Side-chain changes in a minibinder against SUA5

The surface covered by the binder consists of a helix with acidic and small nonpolar side chains, a neighbouring strand, and several surrounding arginines. It belongs to a putative translation factor, SUA5, from Betaproteobacteria. The binder, a helical protein of 94 residues, meets it mainly through helices 1 and 3.

Target sequence: MSGSLAAHYAPTTPLRLVAPAQLADVVDALQQAGRRCAVVCRSPLPQAVSPHALRKLPDDPRGYARALYRALRELDHSAADLIVVEDVPVTPSWAAVTDRLRRSAAGAQATGLRDG

Starting binder sequence: SDESEELLRITIRLIRKILRNPDPDPDDEDVLVKILRAVVKNPDANDDTLDLIIDLVEAVYKELAKHHHPNPSFKEVIKLLRRRRDRSRRRRRR

Modelled complex:
């Protein structure tokens, strides 16, 4: 009864975490192979990458955390095949965000398995 | 890890080469299968990289199958990648 009270969002669309240096190349390759990618990023994407949907979030941990749930919910309703999220810094100030993203990816993976 | 990032980069480069060609070269498919077999055996490939590689390879296989007969080893190596991913998921607490 009490096991799911933590506020974490598990989208129905599969969610993948990608290192910043590889984000553009991963999104471009997936879209070239016919997948619609919804992207969450802090960094700008090159113009040539043109994702199916995009949410650029704040560069600070608290601002990011406040915006994350709504961004994931909106992208989950964007008809994307995949949500691709740029990793956040590996620092103590970002640890709570990292944990929430890992849970979202794990929850989305379970949902995607039902659909796949 | 740096090795996981390199594996992903090499995989993406070859996928782009294959998909750019309207009549894909079977040799490029053979090389991709070899790379993917090496990924299956590489203990340093992390779970995030495995997930991305599987997504990419499944998408490529589906795209190639529309008009061509993809290398039959693709199905085998996708199964091996999925098995390795499933083993990792069991180890990450159910």

All structures and effects described here are model predictions, untested by experiment. Each variant is made from, and compared with, the best design so far, called the template. Changed residues always belong to the binder.

The first variant combines D23K, in a loop, with R84K, in helix 4. Neither original residue has a lasting contact with the target. According to the structural model, the pair increases binding, and both changes enter the template. The lysines make no lasting contact either, so the interface does not explain the gain, and neither can be credited alone.

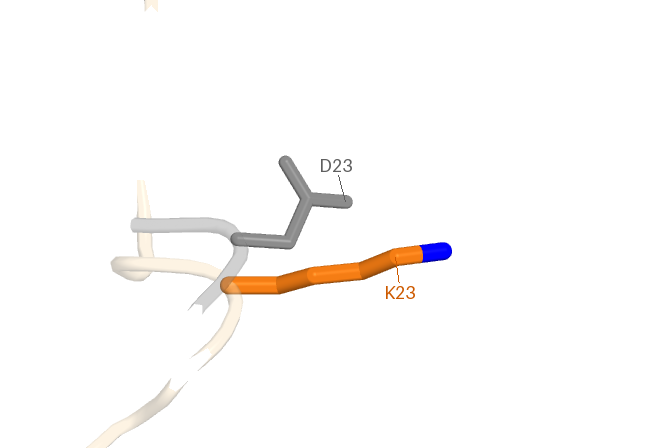
The D23K site, with the old side chain gray and the new one orange; target residues, blue in other close-ups, are too distant to appear. Throughout, dashed lines are the polar contacts of just the one model drawn; only those that persist from model to model count as bonds in the text.

D48N removes the charge from a helix 3 aspartate that forms a salt bridge with target R102. The predicted result is that binding deteriorates, and D48 stays. The asparagine lies against target L17 and hydrogen bonds to its backbone, while binder R89 loses contact with target Q109. A neutral hydrogen bond apparently cannot replace the charge pair.

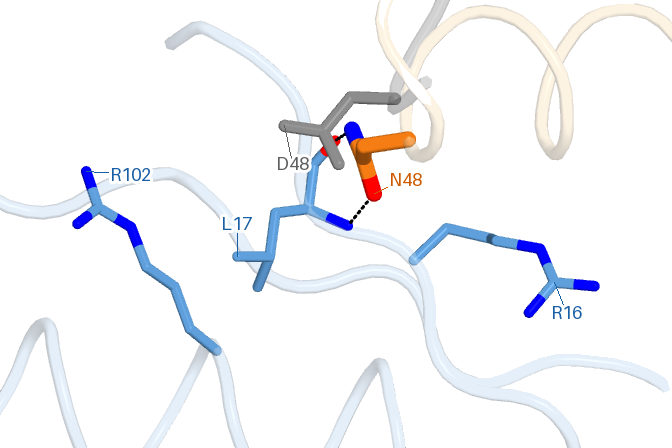
D48N, with target R16, L17 and R102.

D51E lengthens a helix 3 acid that rests against target R16 and hydrogen bonds to target Q109. The change is expected to benefit binding and is carried forward. Glutamate keeps both contacts and adds a salt bridge to target R16, which also ceases to lie close to the like-charged binder R85. The extra methylene probably brings the carboxylate within reach of the target arginine.

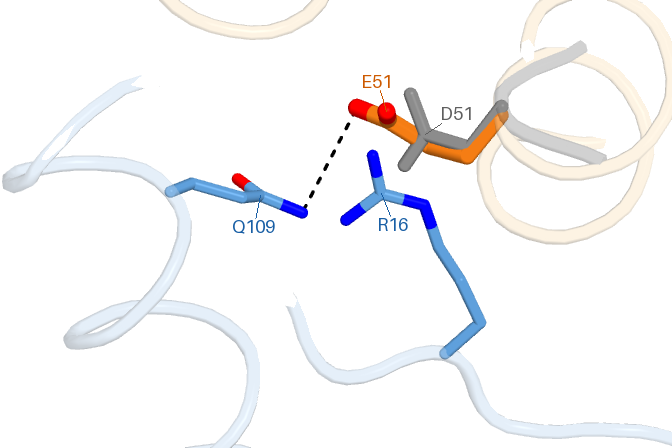
D51E, with target R16 and Q109.

The next variant combines R16F, L56K and R94F. Binder R16, in helix 1, forms salt bridges with target D25 and D28; L56, in helix 3, sits against target A29 and L30; and the terminal R94 has no stable contact. Calculations indicate that the combination strongly disfavors complex formation, and it is discarded. The binder can no longer be placed reliably, so its new contacts are unknown. Losing the salt bridges and putting a charge on a nonpolar patch are both plausible causes.

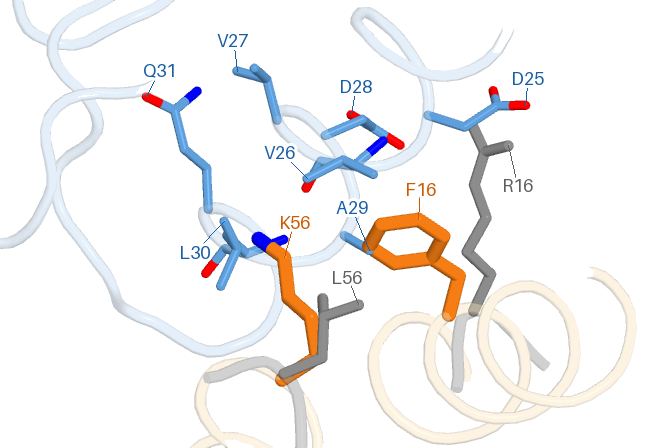
R16F and L56K, superimposed on the template's pose, with target residues D25 to Q31.

R9A truncates a helix 1 arginine that only grazes target Q22. In the model, binding is essentially unaffected, and the template stands. Alanine grazes the same residue, suggesting that the long side chain adds little to the interface.

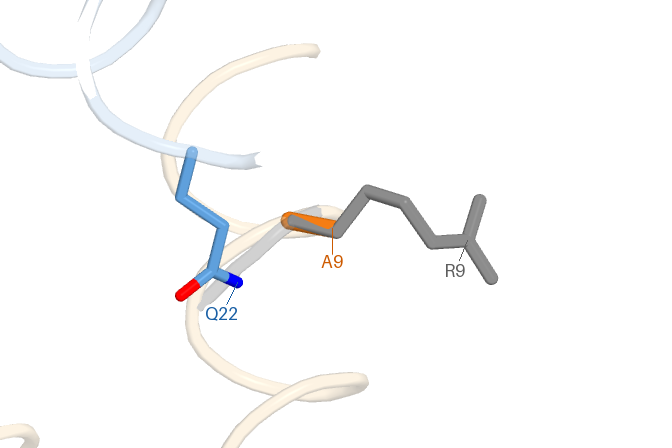
R9A, with target Q22.

D48W puts a large aromatic ring in place of the aspartate paired with target R102. The upshot is that predicted binding deteriorates sharply, and the change is rejected. Tryptophan settles against target A105 and A106, and binder R16 gains contact with target A29, but the salt bridge to R102 is gone. As with asparagine, the lost charge is a likely cause, and bulk may add to the cost.

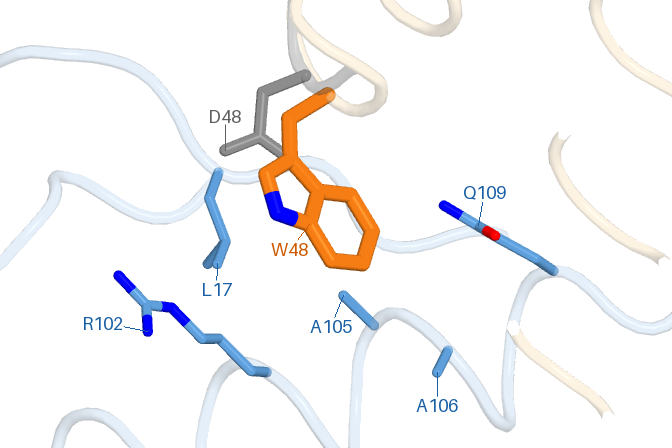
D48W, with target L17, R102, A105, A106 and Q109.

E5I, L19T and E63I are made together. In helix 1, E5 brushes target Q22 and L19 lies against target Q32 and A33; in helix 3, E63 also meets A33. The set is predicted to be neutral for binding and is not retained. The isoleucines keep the earlier contacts, whereas T19 hardly reaches target Q32. Binder L52 and A59 gain contacts with target V26 and A33, respectively, which may offset that loss.

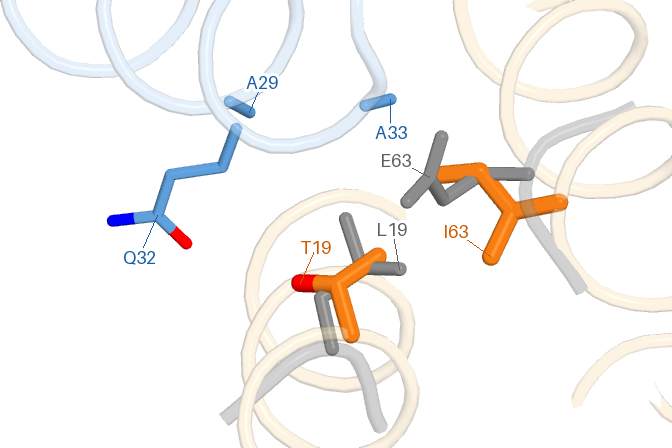
L19T and E63I, with target A29, Q32 and A33.

E63F alone replaces the glutamate resting on target A33. Calculations indicate no appreciable effect on complex formation, and E63 remains. Despite its size, the ring only skims A33, so it probably buries little additional surface.

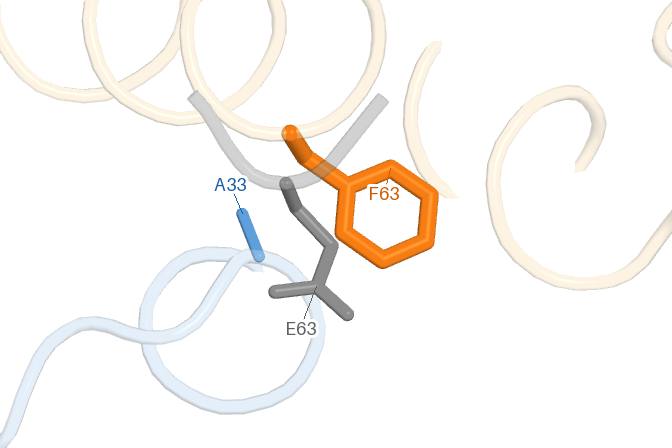
E63F, with target A33.

R89E reverses the charge of a helix 4 arginine that lies against target Q109 and near the positive target R16. According to the model, it decreases binding, and R89 is kept. Glutamate removes the like-charge pairing but scarcely reaches Q109. That weakened contact may contribute, although it need not be the whole explanation.

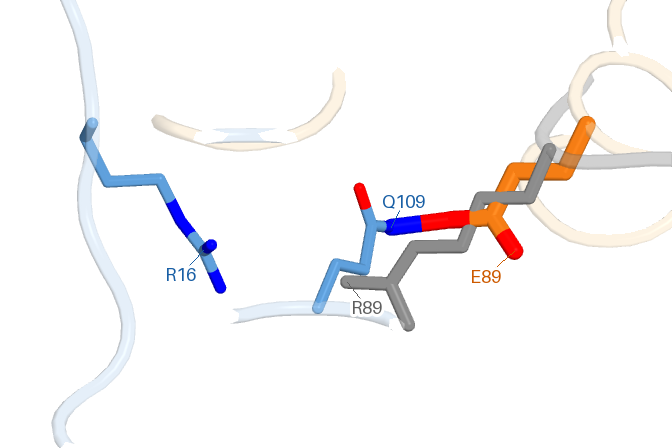
R89E, with target R16 and Q109.

E5V and E63D shorten the glutamates that brush target Q22 and rest on target A33, respectively. The computed result is that binding deteriorates, and neither is adopted. V5 makes a backbone hydrogen bond with Q22, while D63 nearly loses A33. Since phenylalanine at 63 loosens the same contact without penalty, the contacts offer no clear explanation.

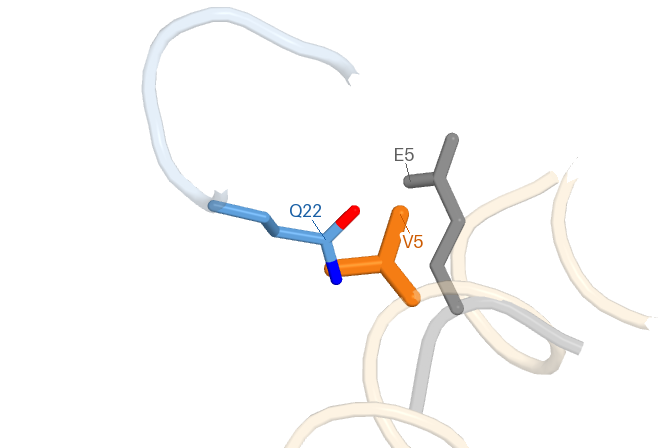
E5V, with target Q22.

R85L replaces a helix 4 arginine that has no persistent target contact in the template. It is expected to be neutral for binding and is set aside. Leucine finds no steady partner either. Binder R89 loses both its contact with target Q109 and its proximity to target R16, so either these effects cancel or that Q109 contact matters little.

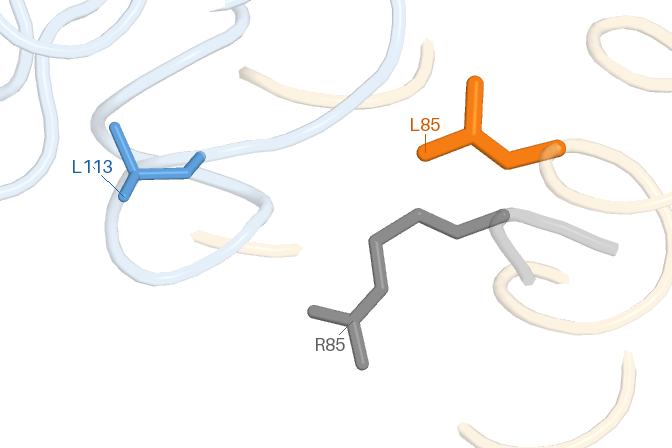
R85L, with target L113.

R16K alters the helix 1 arginine that lies against target D25 and pairs with both D25 and D28. Calculations indicate that it is neutral toward complex formation, and the template is unchanged. Lysine preserves both salt bridges while shifting onto target D28 and A29, which suggests that either positive side chain suits this acidic patch.

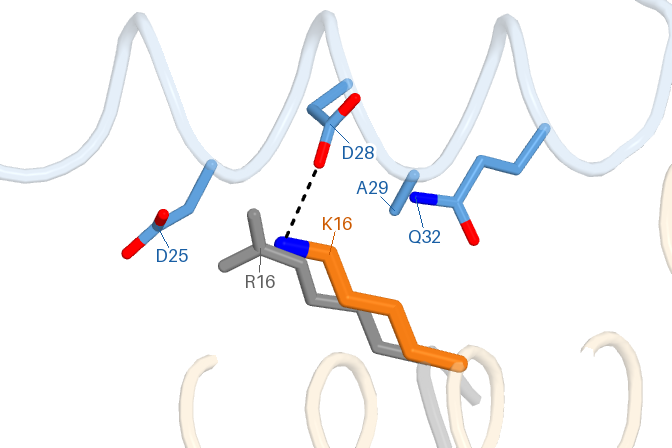
R16K, with target D25, D28, A29 and Q32.

R16K is next combined with I10A in helix 1 and S73K in helix 4. Of the original residues, only the arginine steadily engages the target, at D25 and D28. In the structural model, the combination increases binding, and all three changes join the template. K16 makes the same contacts as before, and A10 and K73 make no lasting ones. Because R16K alone is neutral, the gain seems to require one or both of its companions, for reasons the contacts do not reveal.

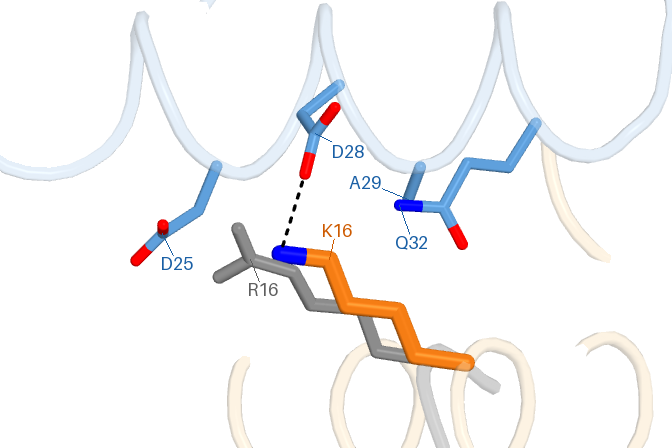
R16K in the combined variant, with target D25, D28, A29 and Q32.

D48N is then applied to this template, where the aspartate pairs with target R102 but also lies near the acidic target D87. The prediction is that binding deteriorates, so D48 is retained. Asparagine again contacts target L17 and bonds to its backbone, and binder E63 settles on target A33. The salt bridge appears to be worth more than any relief from repulsion.

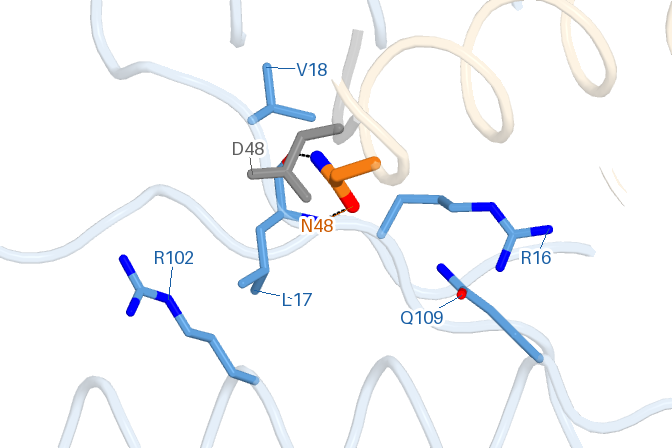
D48N, with target R16, L17, V18, R102 and Q109.

E63K reverses the charge of a glutamate that now only grazes target A33. Relative to the template, it is expected to be neutral for binding, and it is not kept. Lysine rests on A33 and hydrogen bonds to the backbone of target Q32. Such a peripheral bond may do little more than replace one with water.

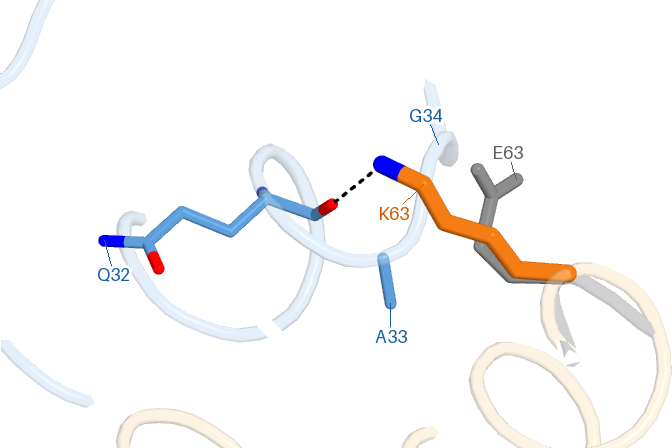
E63K, with target Q32, A33 and G34.

K62D replaces a helix 3 lysine that sits near the like-charged target R35. Calculations indicate little effect on complex formation, and K62 stays. Aspartate does form a salt bridge with R35, but the cost of shedding water, or its poorer fit in a helix, may cancel the benefit.

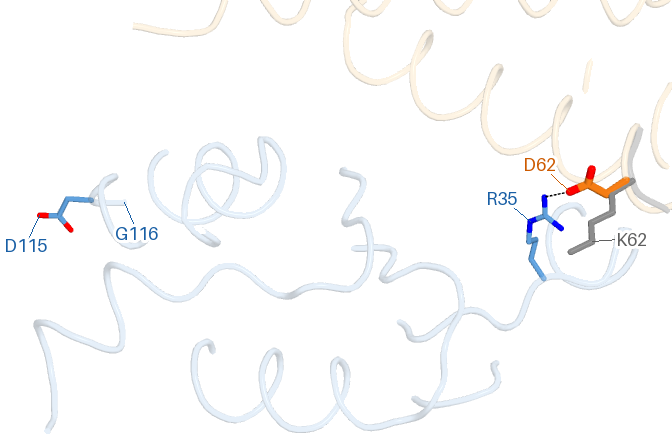
K62D, with target R35, D115 and G116.

The best design overall carries I10A, R16K, D23K, D51E, S73K and R84K. It is predicted to bind far better than the starting design, with a confidently modelled interface.

Final binder sequence: SDESEELLRATIRLIKKILRNPKPDPDDEDVLVKILRAVVKNPDANDDTLELIIDLVEAVYKELAKHHHPNPKFKEVIKLLRRKRDRSRRRRRR

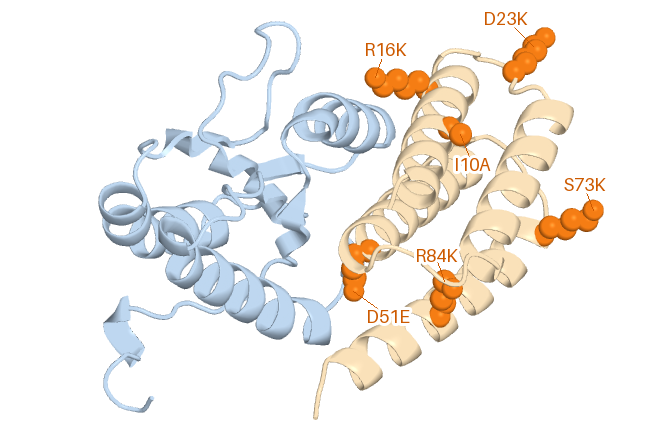
The final complex, with the target pale blue, the binder pale orange and side chains that differ from the start as orange spheres.

The predictions favor a nonpolar centre flanked by matched charges. Binder I12, L52 and L56 cover target V18, V26, A29 and L30, although none is varied alone. Around them, the favored residues are aspartate at 48 for target R102, glutamate at 51 alongside D55 for target R16, and lysine or arginine at 16 for target D25 and D28. Arginine is preferred to glutamate at 89, near target Q109. Binder positions 9, 62, 63 and 85 tolerate the single changes tried, without gain even when a new bond forms, while some gains involve positions outside the interface and remain unexplained. The predictions argue against removing the charge at 48, especially with a bulky replacement, and, less specifically, against combining an uncharged residue at 16 with a charged one at 56.